Substitutions in a minibinder against a Hint domain-containing protein

The target was a Hint domain-containing protein from Roseobacteraceae, possibly a single domain of it: MTSPLLPHQRRLSATERMPVTAVQRFARAGDRPRRDLPMMRRMEVAALNADFSIQEQSFAVPQTEVFERAVSGFARGTVLATPNGPVAIEDLLPGDMVQSSQGPQRVRWIGSAAIMPDQALPGSMLDGLIRVTAEAFGVGRPGSDVVLGPGAAILHNPPQFRAATGEGHVLTPVQDFIDGVSVFKVTPPSAVKIYHLMLDRHAAVQAGGLEVESYHPGSGAVGRMGENAQRLFMSLFPFLTHPRDFGALGFPRVELEMLEGLRVG

The starting design was an 86-residue minibinder: MKIEDYEEKYGPEAIAYAREEWKEVFAAFKAKHGLSPDTSEDDVDSDGLSPEERLARRRELNQLRIEVVLRGQQANMKAEQAEDGP

The two are predicted to dock like this:
Amino acid sequence: MTSPLLPHQRRLSATERMPVTAVQRFARAGDRPRRDLPMMRRMEVAALNADFSIQEQSFAVPQTEVFERAVSGFARGTVLATPNGPVAIEDLLPGDMVQSSQGPQRVRWIGSAAIMPDQALPGSMLDGLIRVTAEAFGVGRPGSDVVLGPGAAILHNPPQFRAATGEGHVLTPVQDFIDGVSVFKVTPPSAVKIYHLMLDRHAAVQAGGLEVESYHPGSGAVGRMGENAQRLFMSLFPFLTHPRDFGALGFPRVELEMLEGLRVG
Amino acid sequence: MKIEDYEEKYGPEAIAYAREEWKEVFAAFKAKHGLSPDTSEDDVDSDGLSPEERLARRRELNQLRIEVVLRGQQANMKAEQAEDGP
């Protein structure tokens, strides 16, 4: 009864829109739903070329933290400050200018994905979004509620950090501030589009007056990947050749628990 | 936690700065508390302290570790920013 291969039966489907070499470096597809091909997610990437044209590609990426963080900044509808007025994240393009903690900067890269938070795999960070209510971090921070990805970090000025280091501002994961009142997790029952963006220099952008970190994978994250995963990860950033090319962090990253370790009783 | 435990989060360059500063900071900590220069981090509270004193010493040591790690992160950022130029 089973016939030879059908015309549409191929090793990789044209609808995947993933580089063949990247797919071939991960496990072969299985027949069982839970054990089929590595749990992959379609990720859209838009990047600015040297001639200011935009290159766009779709990737199938693993549902692991390092890849999920690359889309985990902002929910669709988040409005960012630009020199020409507020613009929703879904309307930004590489080449556009945004206001940042280091002055206006050009968007180099935007990563995005459609996610199903109520159907997230065990261990996936994309099992919800984080709502930050108006003024959760002070007057006008934010001016109205914003919805951020679970990988987002906010720029703030904790006195204990300044006492320890002489610096004022740090980036702290927004998840660390969840209290169920001012900052809380939401789990939309339907597909949600989420985004992250990379600037020329790592900084914070303004989401309704709240300063939120621009994308940077972190100094050690890429080096901890296996060779195949690292190759796929770097392919998301066609304007880079080496993990070092992500450049320096603009602000220190400090988890809230670490800030609490600086307290003196 | 020890300084090396932060390498996964902050990367080897930041921790290298932290380890270098830690040499001086830990030596000063031992001098402050009358501990032998040969005392290891694991043994800083084994000199007959009360339970309350042991807790305070461990808290002080942990605070110093955190401070050194944070300054290491800043030092690495500063070095990388200088390479990126104005």

All structures and binding outcomes here were computed, and nothing was measured.

1. L70->F/Q73->E was predicted to be strongly deleterious relative to the start. In the binder's third helix, L70 had packed against a hydrophobic patch of target F161, V254, M258 and L262, while Q73 had touched target P252 and hydrogen-bonded to the backbone of R253. The candidate had no reliable pose. The ring may have crowded the patch, or glutamate may have been unable to replace the amide's bond.

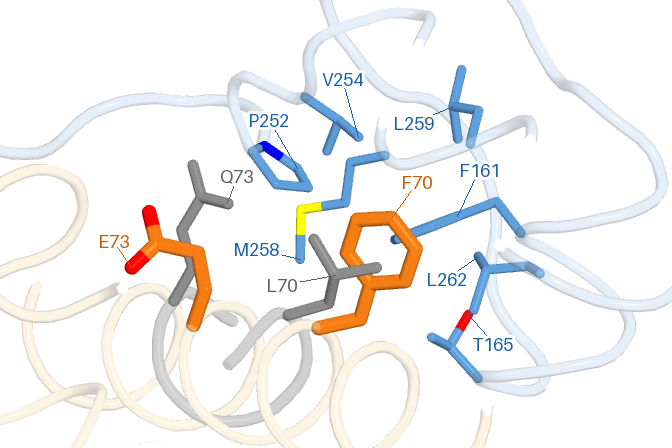
L70->F/Q73->E near target F161, P252, V254 and M258, with old side chains in gray, new ones in orange and target residues in blue. Each close-up shows one of several predicted models, with close polar atoms joined by dashes; the description keeps to bonds found in a majority of the models.

2. I66->W/Q74->N came out as strongly deleterious in the prediction. Binder I66 had rested on target M258, G261 and L262, and binder Q74 on target T165 and E167. No dependable placement remained. Tryptophan may have been too bulky that close to the target helix, though the shorter reach of asparagine could also have mattered.

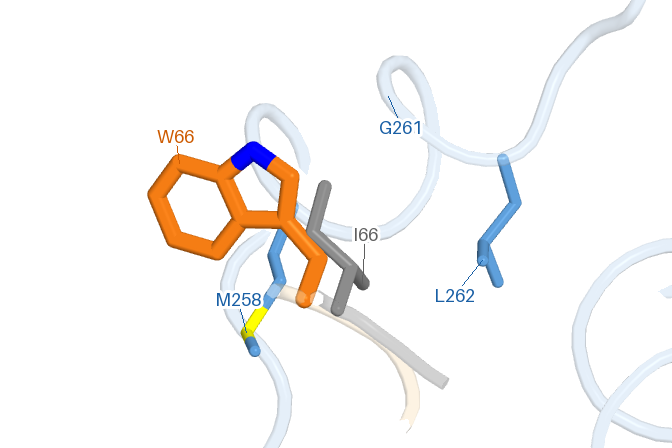
I66->W laid onto the earlier pose, beside target M258, G261 and L262.

3. For E67->N/L70->Y, the predicted effect was strongly deleterious. Binder E67 had only grazed target A164 and L262, so suspicion fell more on position 70, where tyrosine would bring a large ring and a polar hydroxyl into the hydrophobic patch. The new pose was too uncertain to confirm this.

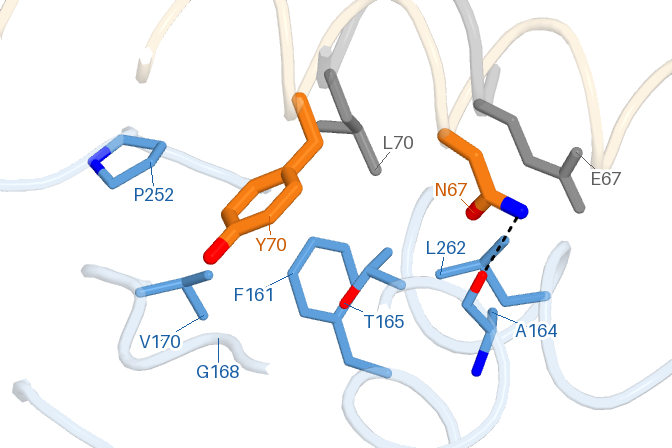
E67->N/L70->Y among target F161, A164, T165 and L262.

4. Y10->F/L70->G was modelled as strongly deleterious. Y10, in the binder's first helix, had packed on target M258 and hydrogen-bonded to the backbone of R253. Phenylalanine lacks the hydroxyl for such a bond, while glycine gives up the leucine's packing and tends to destabilize helices. Either could explain why no convincing complex emerged.

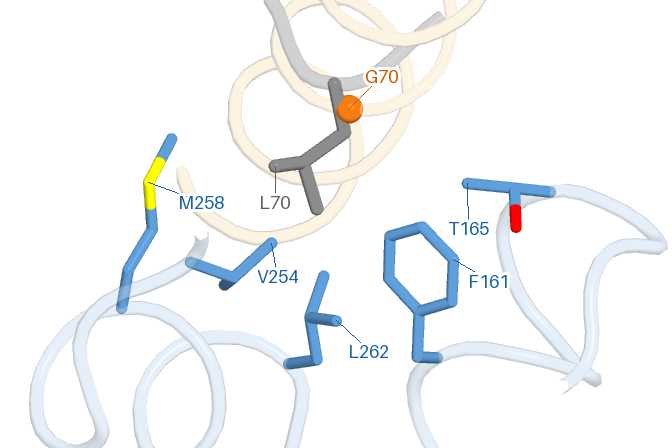
L70->G laid onto the earlier pose, with target F161, V254, M258 and L262.

5. The prediction for Y6->E/E80->F was deleterious. Binder Y6 had leaned on target M258, and binder E80 on target A248. A carboxylate would probably suit the methionine less well than an aromatic ring, but without a trustworthy pose neither substitution could be singled out.

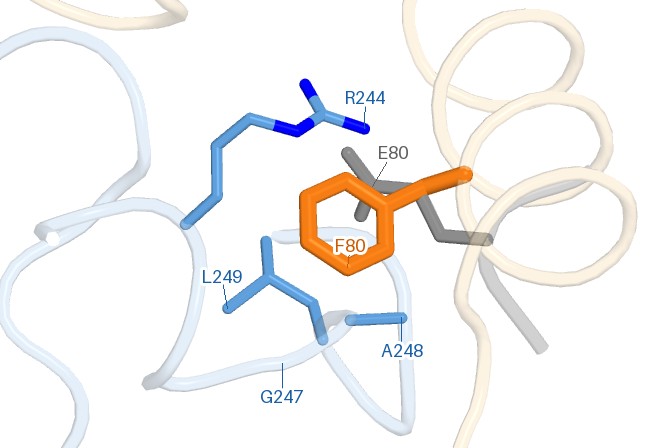
E80->F beside target R244, G247, A248 and L249.

6. Q63->Y/L70->Y was predicted to be strongly deleterious. Binder Q63 had shared target L262 with binder L70, and neither tyrosine could be placed with confidence. Every candidate that replaced L70 had fared much worse, suggesting a need for a medium-sized aliphatic side chain, although each carried a second substitution. The start remained the working design.

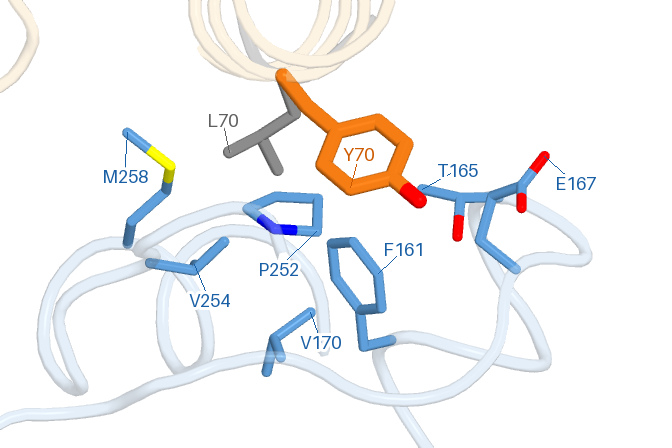
L70->Y surrounded by target F161, T165, P252, V254 and M258.

7. D84->L/P86->Q was predicted to be strongly beneficial. Near the binder's C-terminus, D84 had hydrogen-bonded to the backbone of target A248, and P86 had made no lasting contact. Now L84 packed on target G247 and A248, while Q86 supplied a bond to the A248 backbone and lay against target R201. Binder R71 also gained packing on target T165. The pair seemed to fasten the tail to the target's loops, and this candidate became the working design.

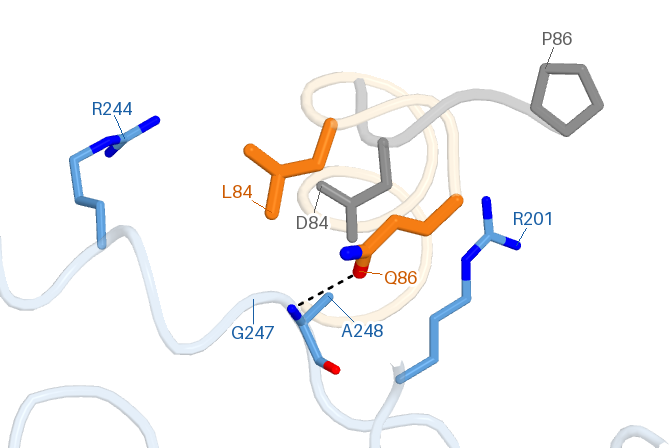
D84->L/P86->Q with target R201, R244, G247 and A248.

8. Against that working design, I66->Y/Q81->I was computed to be strongly deleterious. Binder Q81 had packed on target A248 and hydrogen-bonded to the backbone of L249, a bond that an isoleucine side chain cannot make. Tyrosine at binder position 66, like tryptophan earlier, may have fitted poorly against target M258, G261 and L262. No reliable pose was available to separate these explanations.

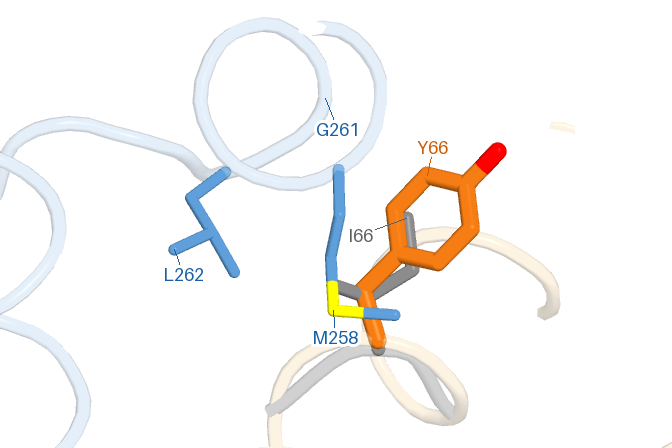
I66->Y next to target M258, G261 and L262.

9. On its own, E80->S had a deleterious predicted effect. In the working design, binder E80 only brushed target S219 and A248, and serine kept just the faint contact with A248. So small a difference did not readily explain the result.

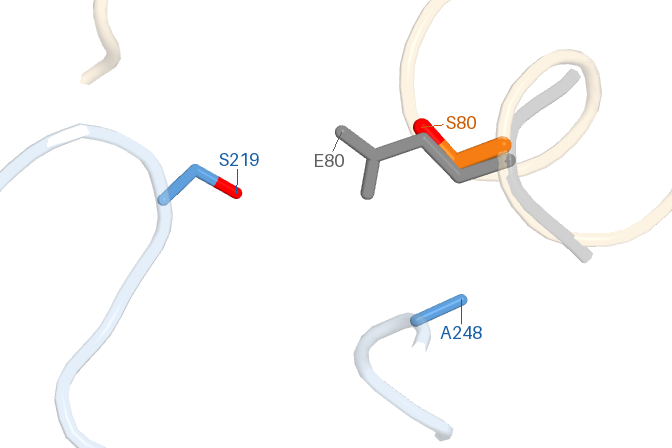
E80->S near target S219 and A248.

10. Q74->Y/Q81->S was modelled as deleterious. Binder Y74 kept the glutamine's packing on target E167 and added a hydrogen bond to it. Binder S81, however, hardly reached target A248 and lost the bond to the L249 backbone. Serine was probably too short to span that gap, a loss that may have outweighed any gain at position 74.

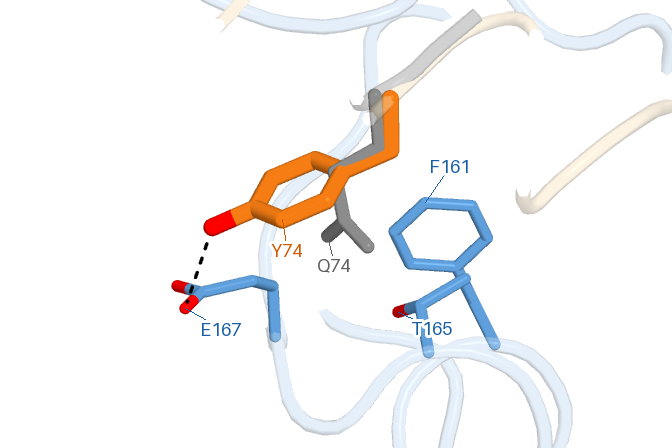
Q74->Y facing target F161, T165 and E167.

11. With K78->H/Q81->L, the prediction was deleterious. The salt bridge from binder K78 to target E167 gave way to a histidine hydrogen bond, and binder L81 merely skimmed target A248, with no bond to L249. In the binder's tail, L84 lost target G247 and Q86 lost its bond to target A248. All the replacements of Q81 were consistent with a need for its long polar side chain, though none was tested alone.

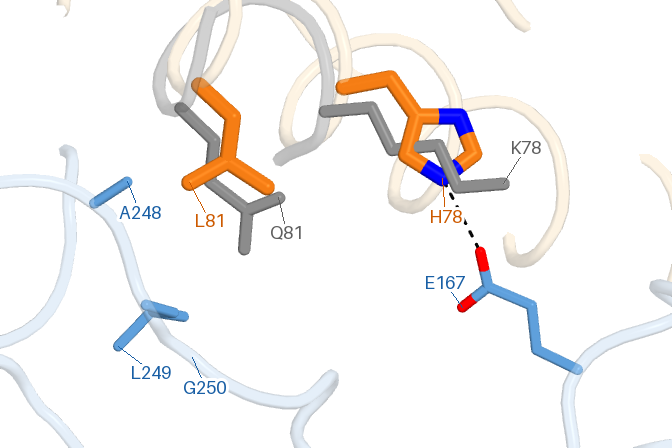
K78->H/Q81->L with target E167, A248, L249 and G250.

12. Q86->R was predicted to be deleterious. Binder Q86 had packed on target R201 and bonded to the backbone of A248, whereas arginine found no stable partner, perhaps because of like-charge repulsion near R201. New packing between binder L84 and target R244 did not make up the difference. This single substitution supported a contribution from the terminal glutamine itself.

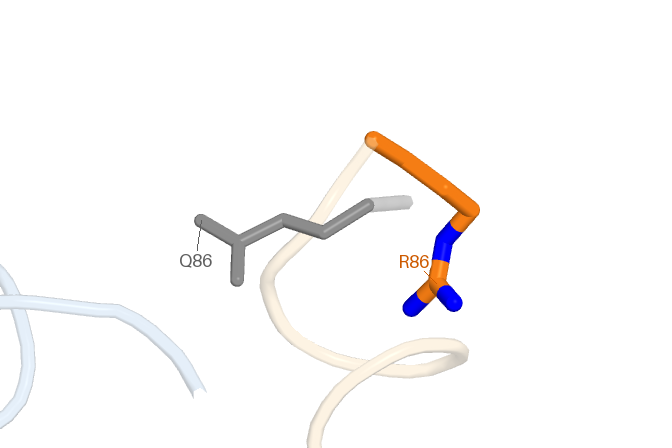
Q86->R with the old binder laid onto the new pose and no target residue close enough to draw.

13. Y17->R came out as roughly neutral in the prediction. Neither side chain at this position in the binder's second helix held a consistent target contact. The pose nevertheless shifted: binder K9 lost its packing on target E255, and binder Q74 and K78 lost their packing and salt bridge, respectively, with target E167. The contacts did not explain why this cost so little. The substitution was not kept.

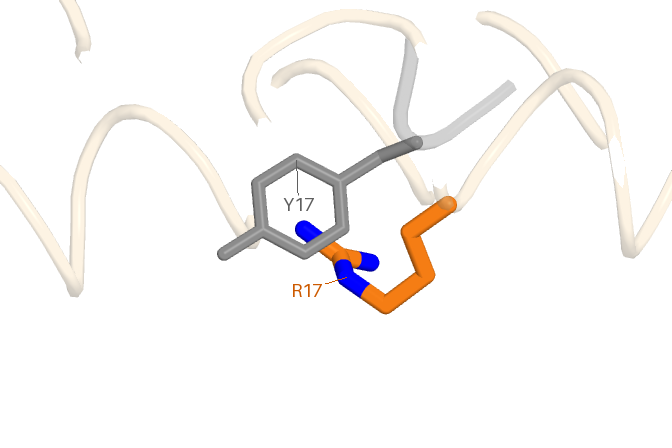
Y17->R with the old binder laid onto the new pose and no target residue within drawing range.

14. The computed effect of E67->F was deleterious. Binder F67 packed on target A164 and L262, which the glutamate had scarcely touched, but binder R71 lost its packing on target T165. The ring may have disturbed that arginine, one helical turn away, so the added hydrophobic contact brought no net gain.

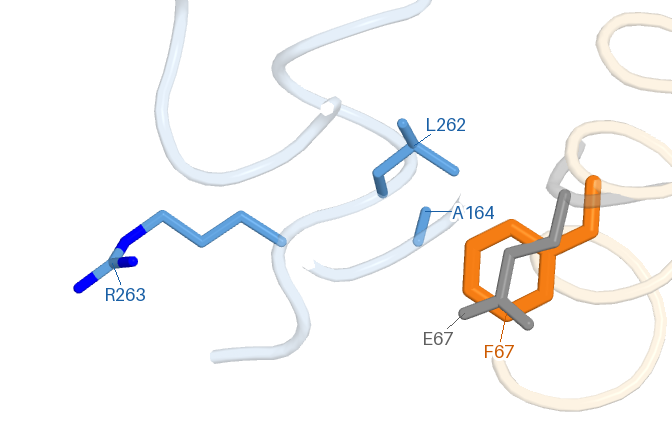
E67->F beside target A164, L262 and R263.

15. E8->Q/Q63->R was predicted to be beneficial. Binder position 8 gave up a marginal contact with target R224, while position 63 went from glancing contacts with target G261, L262 and R263 to definite packing on L262. Arginine's long aliphatic stem may have suited that leucine, though the pair also made the binder less negative and neither substitution was isolated. Both entered the working design.

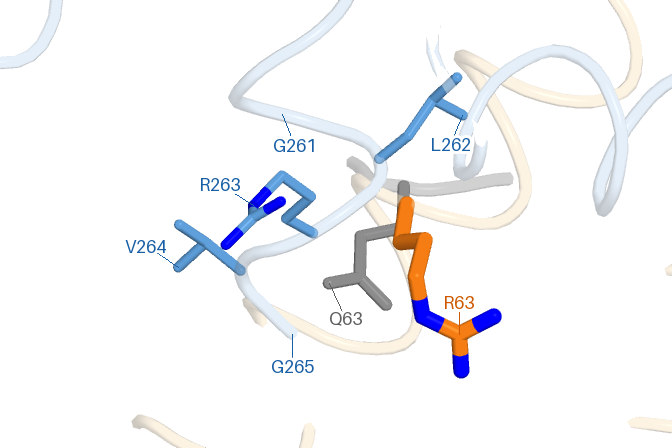
Q63->R alongside target G261, L262, R263 and V264.

16. For Q74->V, the modelled effect was beneficial. Binder Q74 had packed only on target E167, whereas valine kept that contact and also met target F161, T165 and P252. A compact nonpolar side chain apparently extended the hydrophobic cluster around binder L70. Binder E67 lost packing on target A164, and binder Q73 on target P252, but the balance was favorable and V74 was carried forward.

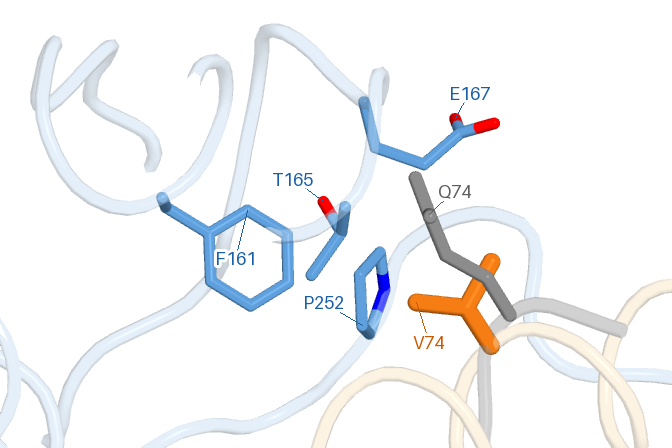
Q74->V among target F161, T165, E167 and P252.

17. D47->E/L84->A was predicted to be about neutral. Binder loop position 47 had no persistent target contact in either form. Alanine at 84 lost the leucine's packing on target G247 and A248, while binder Q86 gained packing on A248, possibly in compensation. Leucine therefore seemed dispensable, and the earlier gain in the tail may have owed more to Q86 or to removing the aspartate. The working design stayed unchanged.

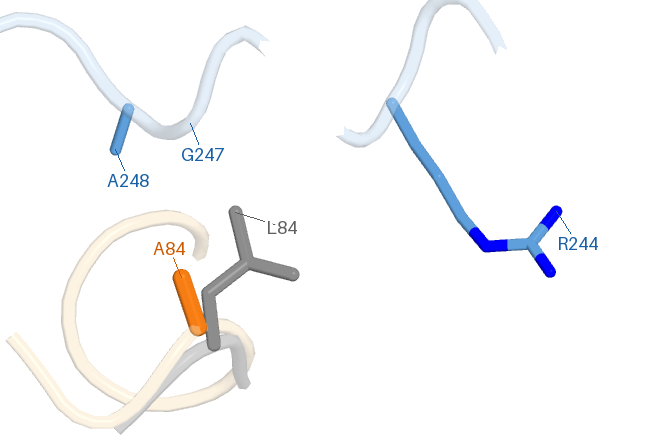
L84->A near target R244, G247 and A248.

The best design overall was candidate 16, which carried E8->Q/Q63->R/Q74->V/D84->L/P86->Q, had a confidently modelled interface and was predicted to be far better than the start: MKIEDYEQKYGPEAIAYAREEWKEVFAAFKAKHGLSPDTSEDDVDSDGLSPEERLARRRELNRLRIEVVLRGQVANMKAEQAELGQ

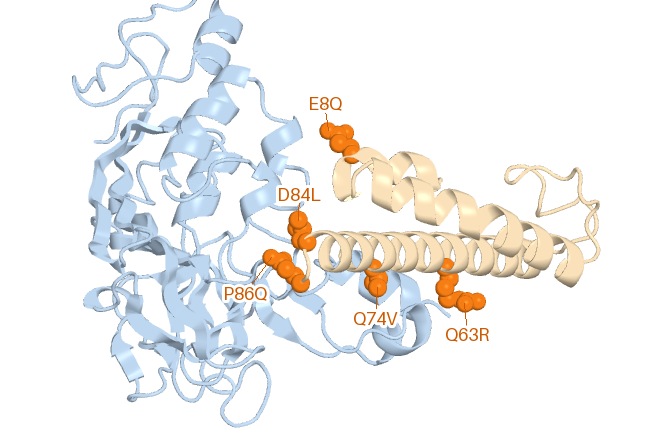
The whole final complex, with the target in pale blue, the binder in pale orange and the side chains that differ from the start as orange spheres.

Against this target, the predictions favored a binder helix with a nonpolar face of modestly sized side chains. Binder I66 and L70 covered the patch around target F161, V254, M258 and L262, V74 extended that face toward target T165 and P252, and M77 lay on target L249, F251 and P252. From the binder's first helix, Y6 and Y10 added packing on target M258.

Around that core, the favored design used long polar side chains to reach the target's backbone: binder R71 to target A164, Q73 to R253, Q81 to L249 and Q86 to A248, with Q86 the most directly supported. Binder K9, K78 and E83 formed salt bridges with target E255, E167 and R244, respectively. Binder R63 packed on target L262, and binder E80 ended up hydrogen-bonded to target S219. Position 84 tolerated either leucine or alanine.

The predictions argued against an aromatic ring at binder position 67, serine at 80 and arginine at 86, each tested alone. On the less direct evidence of paired substitutions, they also disfavored aromatics at 66 or 70, glycine at 70, and short or nonpolar replacements for Q81.